# Side-chain changes in a nanobody against a DUF3455 protein

The starting design is a 117-residue nanobody (VHH) modelled against the strands and adjoining loops of a DUF3455 domain-containing protein from Burkholderiaceae. All structures and outcomes here are computed predictions that have not been checked by experiment.

Target: MTLTASGVQNYSCEFDAQHQLGWVFKSPLATLYDASGHATVRHGAGPSWETEDGSRIVGHVLAQQPSETRASIPQLLLETHSTAGSGPLSAVRYVQRLHTVGGLAPTAPCSTEHQAGSSPYLADYVFYR

Starting design: EVQLVESGGGLVQPGGSLTLSCAASGFTFSNYAMAWYRQAPGKKRELVAYITFGGSTRYMKSVKGRFTISRDNAKNSVYLQMNSLRAEDTAVYYCAALGYYTPSAYWGQGTLVTVSS

The predicted pose of the binder on its target:
């Protein structure tokens, strides 16, 4: 099952160990659409994927490759497990993030601790049993 | 109240060019990626190109280098410049808005592009 994502990568402005401010990745927020354009899955922190009916999976990254597109977040392979519900995601064990566009930290430097920044991204997510 | 109005479709010879346009209204344009989809007779609808509010783009492999998606955020409009058209590009082309923050998608009515000698 392949879904098209429209989303953002959320960053926060935080001090590092050298007491300098920088963008730190916090979480995704995306809506995944089927080929007919119906919103099917919400993608959020964890990383997690959830259907409206409450089936939910959480993953961890197994592998990554550079994007095919410059200045873009990497393509990923994740292993997943079900954390809630019974539904379309319950049997999913692997997710790929492919064809990524955008999503890197904002290029403008941040200047205020805890300042929020969001970067739009596009991707395809492929779900496997 | 949400409207996506496509224009620019028509009949064109192989090797020719067309520009499709889509005017959007009734939603916060900055919260949406804009996309062109197409559906050829007897085939599934497929994503052709899409563009973030910030201008990052992606194309399907068969159109990369021939088609260019762009947006004018001040005019709430998205465009598809189609060059070097081939018979296989014949389809109904749809403008779509895909929400970032909310699970919502909007669709235009489609515009027919026919590439024929």
């Amino acid at each position: 099952m392949t879904l098209t994502a429209s989303g953002v990568q959320n960053y926060s402005c935080e001090f590092d160990a050298q007491h300098q401010l920088g963008w730190v990745f916090k979480s995704p927020l995306a809506t995944l659409y089927d080929a007919s354009g119906h919103a099917t899955v919400r993608h959020g922190a964890g990383p997690s994927w959830e259907t409206e009916d409450g089936s939910r999976i959480v993953g961890h990254v197994l592998a990554q490759q550079p994007s095919e597109t410059r200045a873009s977040i990497p393509q990923l392979l994740l292993e997943t497990h079900s954390t809630a519900g019974s539904g379309p995601l319950s049997a999913v064990r692997y997710v790929q993030r492919l064809h990524t566009v955008g999503g890197l930290a904002p290029t403008a430097p941040c200047s205020t601790e805890h300042q929020a920044g969001s970067s739009p991204y596009l991707a395809d997510y492929v779900f496997y049993r | 109240e949400v409207q996506l109005v496509e224009s620019g479709g028509g009949l064109v010879q192989p090797g020719g060019s067309l520009t499709l346009s889509c005017a959007a209204s009734g939603f916060t344009f900055s919260n949406y990626a804009m996309a062109w989809y197409r559906q050829a007779p007897g085939k599934k609808r497929e994503l052709v190109a899409y563009i973030t509010f910030g201008g990052s783009t992606r194309y399907m492999k068969s159109v990369k280098g021939r088609f260019t998606i762009s947006r004018d955020n001040a005019k709430n409009s998205v465009y598809l410049q189609m060059n070097s058209l081939r018979a296989e590009d014949t389809a109904v082309y749809y403008c779509a808005a895909l929400g970032y923050y909310t699970p919502s998608a909007y669709w235009g009515q489609g515009t027919l592009v026919t590439v024929s000698s």

Numbering is sequential along each chain and follows no antibody scheme.

In the binder's CDR2 region, Tyr50 and Thr52 rest against target Leu122, while Arg58 lies on target Val101 and forms a salt bridge with target Asp124. In CDR3, Leu98, Gly99 and Ser104 gather around target Tyr33, Tyr100 covers target Ser6 and Gly7, and Tyr101 and Pro103 meet target Arg42. Framework Trp107 leans on target Ser36 and Gly37.

## T52Q and S56G

Q: Choose one label for T52Q with S56G: beneficial, detrimental, or neutral.

A: Beneficial, by prediction. Binder Thr52 rests on target Pro120 and Leu122. The longer glutamine keeps those contacts, and its amide hydrogen bonds to the backbone of target Gly7 and Tyr121. Binder position 56 only grazes the target either way, while binder Arg45 and Tyr100 gain backbone hydrogen bonds to target Ser36 and Arg42, respectively. Either change could be responsible, and both carry forward.

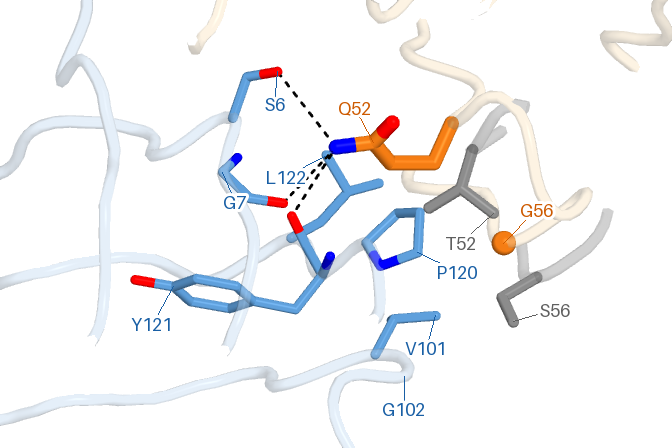
T52Q and S56G near target Gly7, Val101, Tyr121 and Leu122, with old side chains gray, new ones orange and target residues blue. Only one of the repeated predictions is pictured each time, with dashes for its possible hydrogen bonds; the discussion ignores those that don't recur across predictions.

## Y100R

Q: Consider Y100R. Does it raise, lower, or preserve binding to the target?

A: It sharply lowers predicted binding. Binder Tyr100 lies across target Ser6, Gly7 and Val8, and with arginine the binder cannot be placed reliably. A flat ring probably suits the strand surface exposed at a glycine better than a flexible, charged chain does. Tyr100 stays.

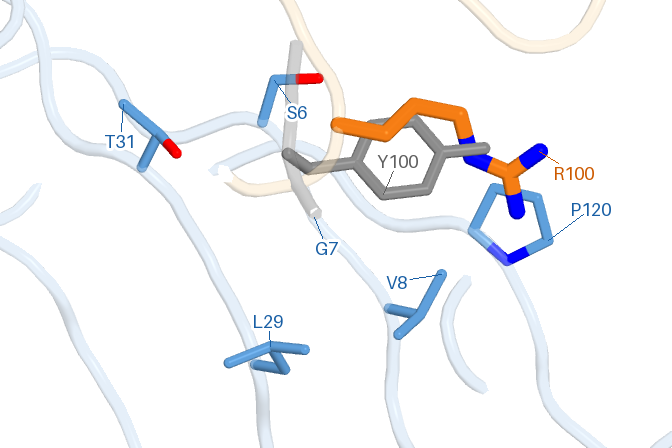
Y100R beside target Ser6, Gly7 and Val8.

## R58N and Y101F

Q: Do R58N and Y101F improve complementarity at the interface?

A: No, predicted binding worsens greatly, and the pose becomes uncertain. Asparagine is short and neutral, so it cannot reproduce binder Arg58's salt bridge with target Asp124. Phenylalanine keeps the ring that binder Tyr101 sets against target Leu29 but lacks the hydroxyl. The lost charge seems the likelier cause, though neither change is tested alone. Both are dropped.

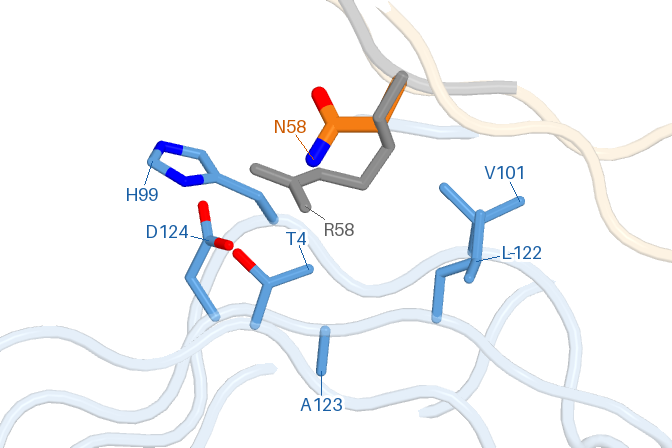
R58N beside target His99, Val101 and Asp124.

## Y100E and P103H

Q: I hope you don't mind my asking, but do Y100E and P103H reduce how well the binder holds on?

A: Yes, the predicted hold is much reduced, and no dependable pose emerges. Glutamate replaces the ring over target Ser6 to Val8 with a charge. Histidine replaces a proline that touches target Arg42 and may stiffen CDR3. Either loss could matter, and neither change is kept.

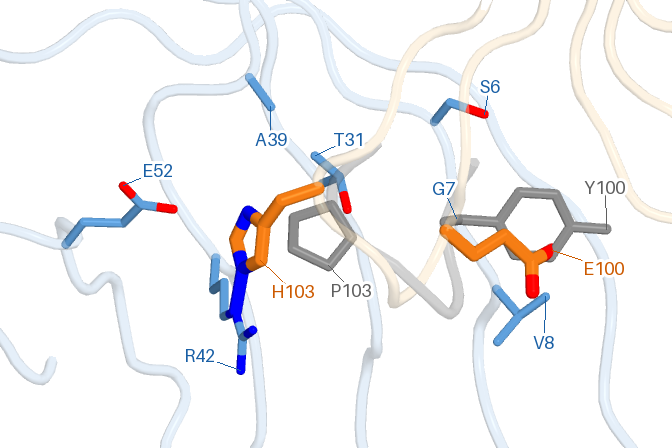
Y100E and P103H near target Ser6, Gly7, Val8 and Arg42.

## R58K and S104V

Q: Is the R58K and S104V variant predicted to strengthen or weaken binding?

A: It is predicted to weaken it greatly, leaving the binder's placement in doubt. Lysine keeps the positive charge but lacks arginine's flat, forked tip, which may pair better with target Asp124. Valine adds branched bulk where binder Ser104 makes a backbone hydrogen bond to target Tyr33. The effects cannot be separated, and both changes are set aside.

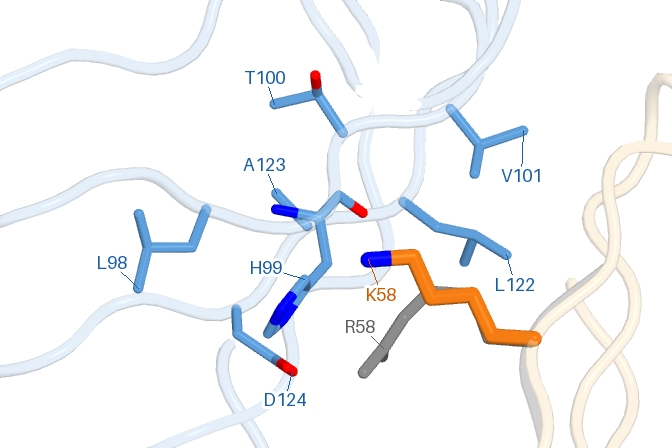
R58K laid onto the earlier design's pose, near target His99, Val101 and Asp124.

## A33I and T102K

Q: If it isn't too much trouble, could you tell me whether A33I with T102K is likely to hurt the interaction?

A: Yes, it is expected to hurt badly. Binder Ala33 only brushes target Ser6, and binder Thr102 skims target Thr31, Tyr33 and Arg42. Isoleucine might crowd the interface, or lysine might repel that arginine, but without a trustworthy pose these are guesses. Neither change stays.

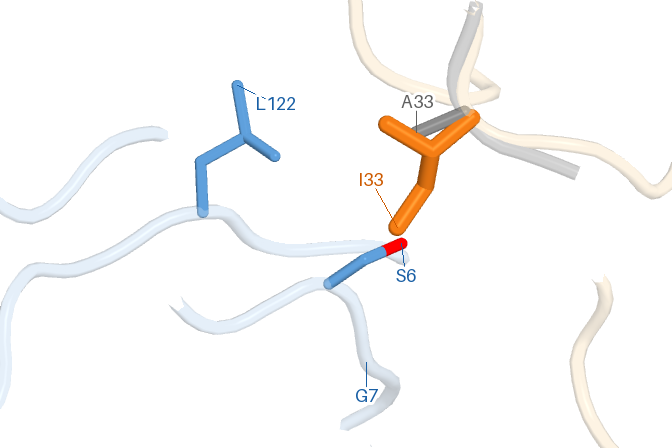
A33I laid onto the earlier design's pose, near target Ser6, Gly7 and Leu122.

## Y100N

Q: Which label fits Y100N: beneficial, detrimental, or neutral?

A: Strongly detrimental in the prediction. Binder Asn100 hydrogen bonds to target Ser6 and still touches Gly7, but loses tyrosine's contacts with target Val8 and Arg42. Binder Arg58 also leaves target Val101, and binder Ser104 loses its bond to target Tyr33. A new hydrogen bond apparently cannot replace the ring's broad coverage, so tyrosine remains.

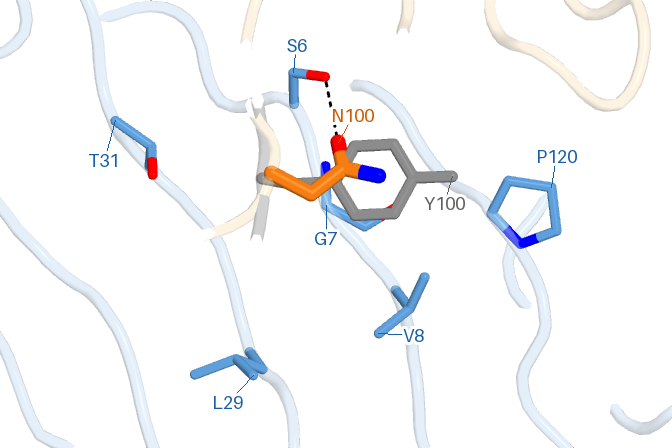
Y100N beside target Ser6, Gly7 and Val8.

## G99K and S104R

Q: Consider G99K with S104R. Does the pair raise, lower, or preserve binding?

A: It lowers predicted binding steeply, with no well-defined pose. Binder Gly99 and Ser104 both make backbone hydrogen bonds to target Tyr33. Long, positive side chains may not fit where the loop runs so close, and glycine may allow a bend that lysine resists. The pair is discarded.

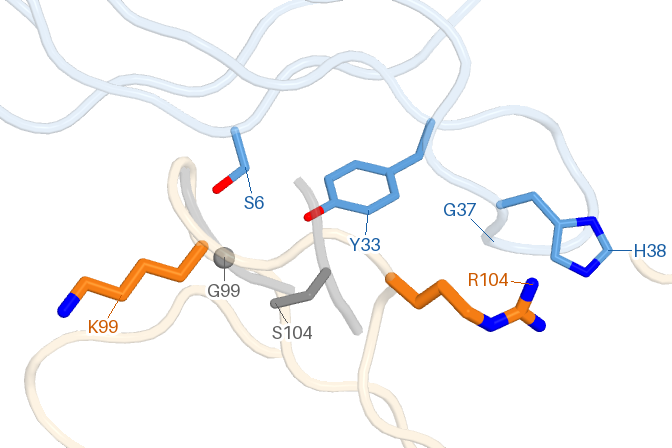
G99K and S104R near target Ser6, Tyr33 and Gly37.

## L98Y and Y100T

Q: Do L98Y and Y100T improve complementarity with the target?

A: No, modelled binding worsens. Binder Tyr98 keeps leucine's contact with target Tyr33 and adds a hydrogen bond to the backbone of target Gly37. Binder Thr100, however, touches target Leu29 instead of covering Ser6 to Val8. Binder Gly99 and Ser104 also lose their bonds to target Tyr33. These losses plausibly outweigh the gain, and neither change is adopted.

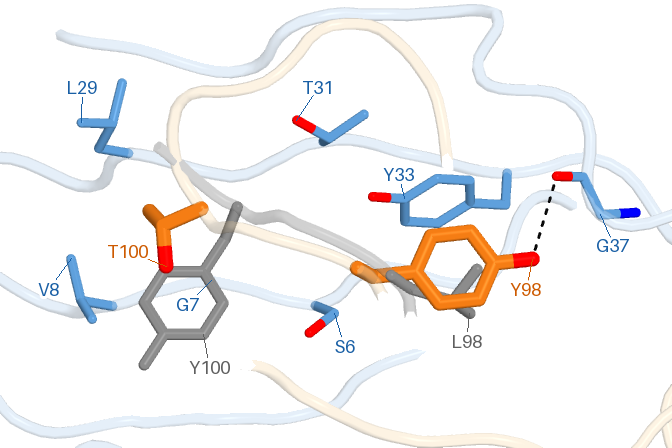
L98Y and Y100T near target Gly7, Leu29, Tyr33 and Gly37.

## Y50L

Q: May I ask whether Y50L reduces the binder's hold on the target?

A: No, the predicted hold becomes much firmer. Binder Tyr50 touches target Thr4 and Leu122, whereas leucine keeps only the latter contact. Binder Tyr100 also gains contact with target Ala30. The contacts alone do not explain so large a gain, but a smaller hydrophobic side chain may let the surfaces settle together. Y50L joins T52Q and S56G in the best design so far.

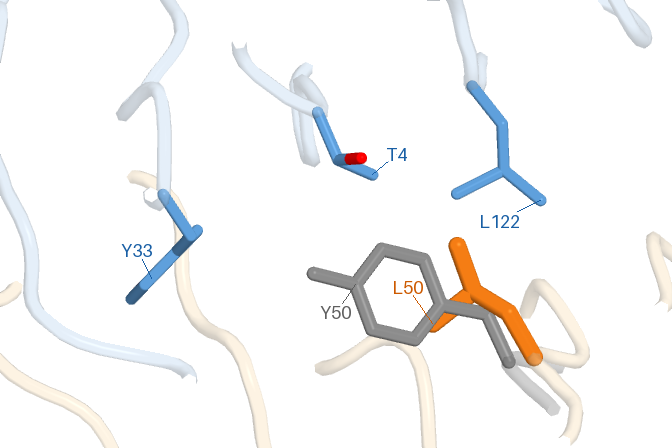
Y50L beside target Thr4, Tyr33 and Leu122.

## T57W and L98M

Q: Is the T57W and L98M variant predicted to strengthen or weaken binding?

A: It is predicted to weaken it. Despite its size, binder Trp57 only grazes target Val101 and Leu122. Binder Met98 stays on target Tyr33 but loses leucine's backbone hydrogen bond to target Ser6, which now bonds to binder Gln52. Tryptophan seems to add little, and flexible methionine may anchor CDR3 less well. Both are left behind.

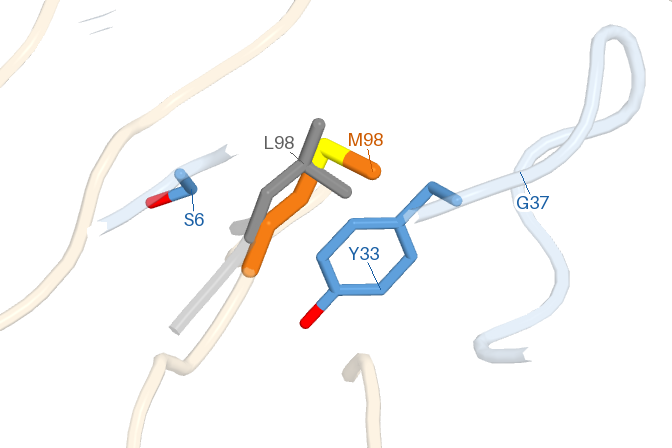
L98M beside target Ser6, Tyr33 and Gly37.

## L98I

Q: Could you let me know whether L98I is likely to hurt the interaction?

A: Yes, the predicted damage is large. Isoleucine keeps leucine's contacts with target Ser6 and Tyr33, but its neighbours suffer. Binder Tyr100 loses its packing against target Ser6 and a backbone hydrogen bond to target Thr31, and binder Tyr101 comes off target Leu29. Branching next to the backbone may distort the loop, so Leu98 stays.

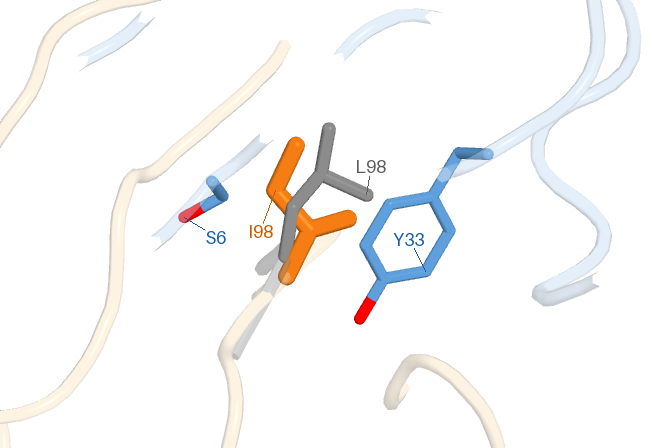
L98I beside target Ser6 and Tyr33.

## Q52T and S104T

Q: Choose one label for Q52T with S104T: beneficial, detrimental, or neutral.

A: Beneficial, as computed. Restored binder Thr52 rests on target Pro120, Tyr121 and Leu122 without glutamine's hydrogen bond. Binder Thr104 only brushes target Tyr33, much as serine does in the best design so far. The contacts do not explain the gain, though glutamine appears dispensable in this setting. Both changes carry forward.

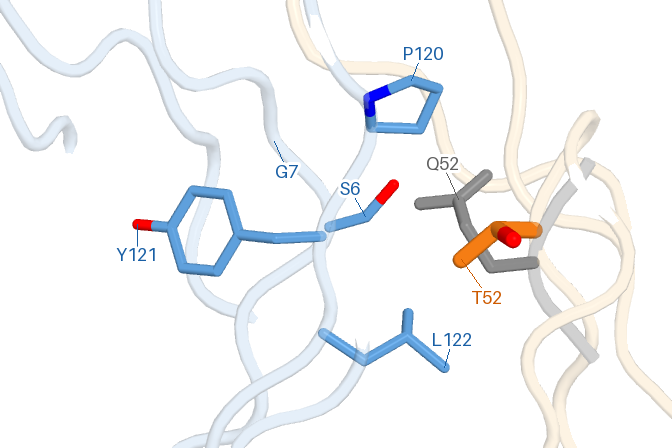
Q52T beside target Pro120, Tyr121 and Leu122.

## L50Y and A105L

Q: Consider L50Y with A105L. Does the pair raise, lower, or preserve binding?

A: It lowers predicted binding greatly, and the pose is unreliable. The bulkier tyrosine returns where binder Leu50 meets target Leu122, undoing a favorable change. Binder Ala105 lies at the edge of target Tyr33 and Gly37, where leucine might lack room. Neither change is kept.

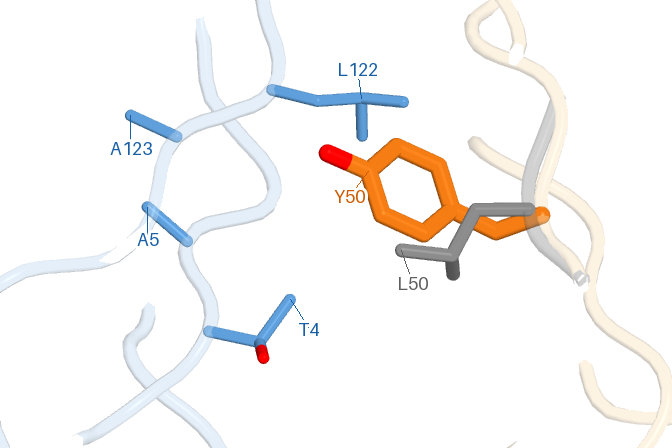
L50Y laid onto the earlier design's pose, near target Thr4 and Leu122.

## A33V and L50Y

Q: Do A33V and L50Y improve complementarity at the interface?

A: No, predicted binding is far worse. Binder Val33 presses on target Ser6 and Leu122, which alanine hardly reaches, and binder Tyr50 regains target Thr4. Yet binder Arg58 comes off target Val101 and Leu122, and binder Gly99 loses a backbone hydrogen bond to target Thr31. Extra bulk here may displace more useful contacts. Both changes are dropped.

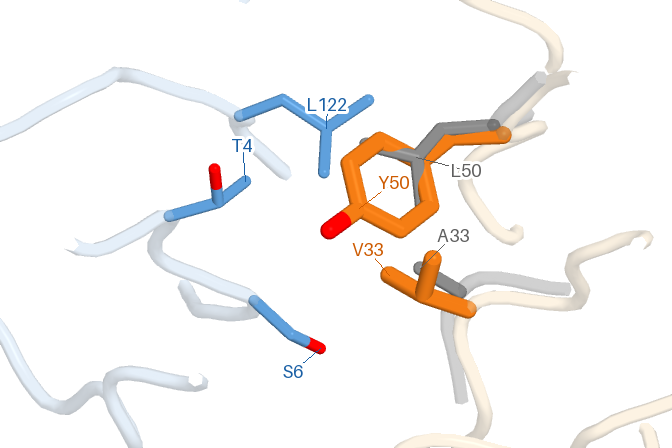
A33V and L50Y near target Thr4, Ser6 and Leu122.

## The best design and what the target wants

The best design overall carries Y50L, S56G and S104T, with position 52 back at threonine. It ranks far above the start, and its interface is predicted with confidence.

Final design: EVQLVESGGGLVQPGGSLTLSCAASGFTFSNYAMAWYRQAPGKKRELVALITFGGGTRYMKSVKGRFTISRDNAKNSVYLQMNSLRAEDTAVYYCAALGYYTPTAYWGQGTLVTVSS

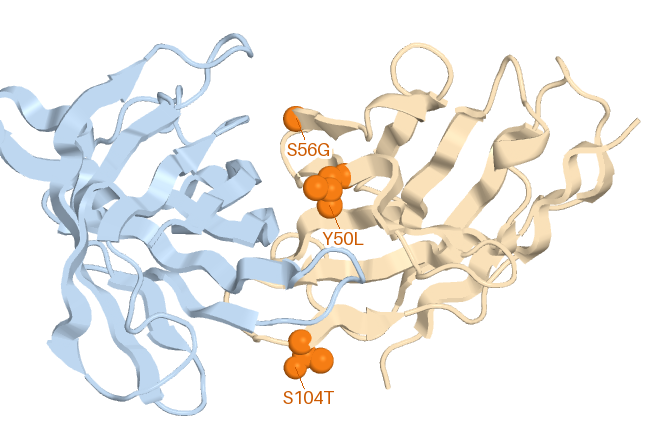
The whole final complex, with the target pale blue, the binder pale orange and side chains that differ from the start as orange spheres.

Around target Leu122, the predictions favor compact side chains. Leucine in place of tyrosine at binder position 50 is the clearest gain, and threonine suffices at 52. They also favor binder Arg58 opposite target Asp124, although its replacements are only tested alongside other changes.

In CDR3, they favor tyrosine at 100 over target Ser6 to Val8, and leucine at 98 against target Tyr33. Binder Gly99, Tyr101 and Pro103 complete this patch, while framework Tyr37, Arg45 and Trp107 meet the target loop at Ser36 and Gly37. The separate value of binder Gly56 and Thr104 is unknown.

The predictions argue against charged or small polar residues at binder position 100, isoleucine at 98 and tyrosine at 50. Less certainly, since the evidence comes from paired changes, they also disfavor added bulk at binder positions 33 and 105, and long, positive side chains at 99, 102 and 104.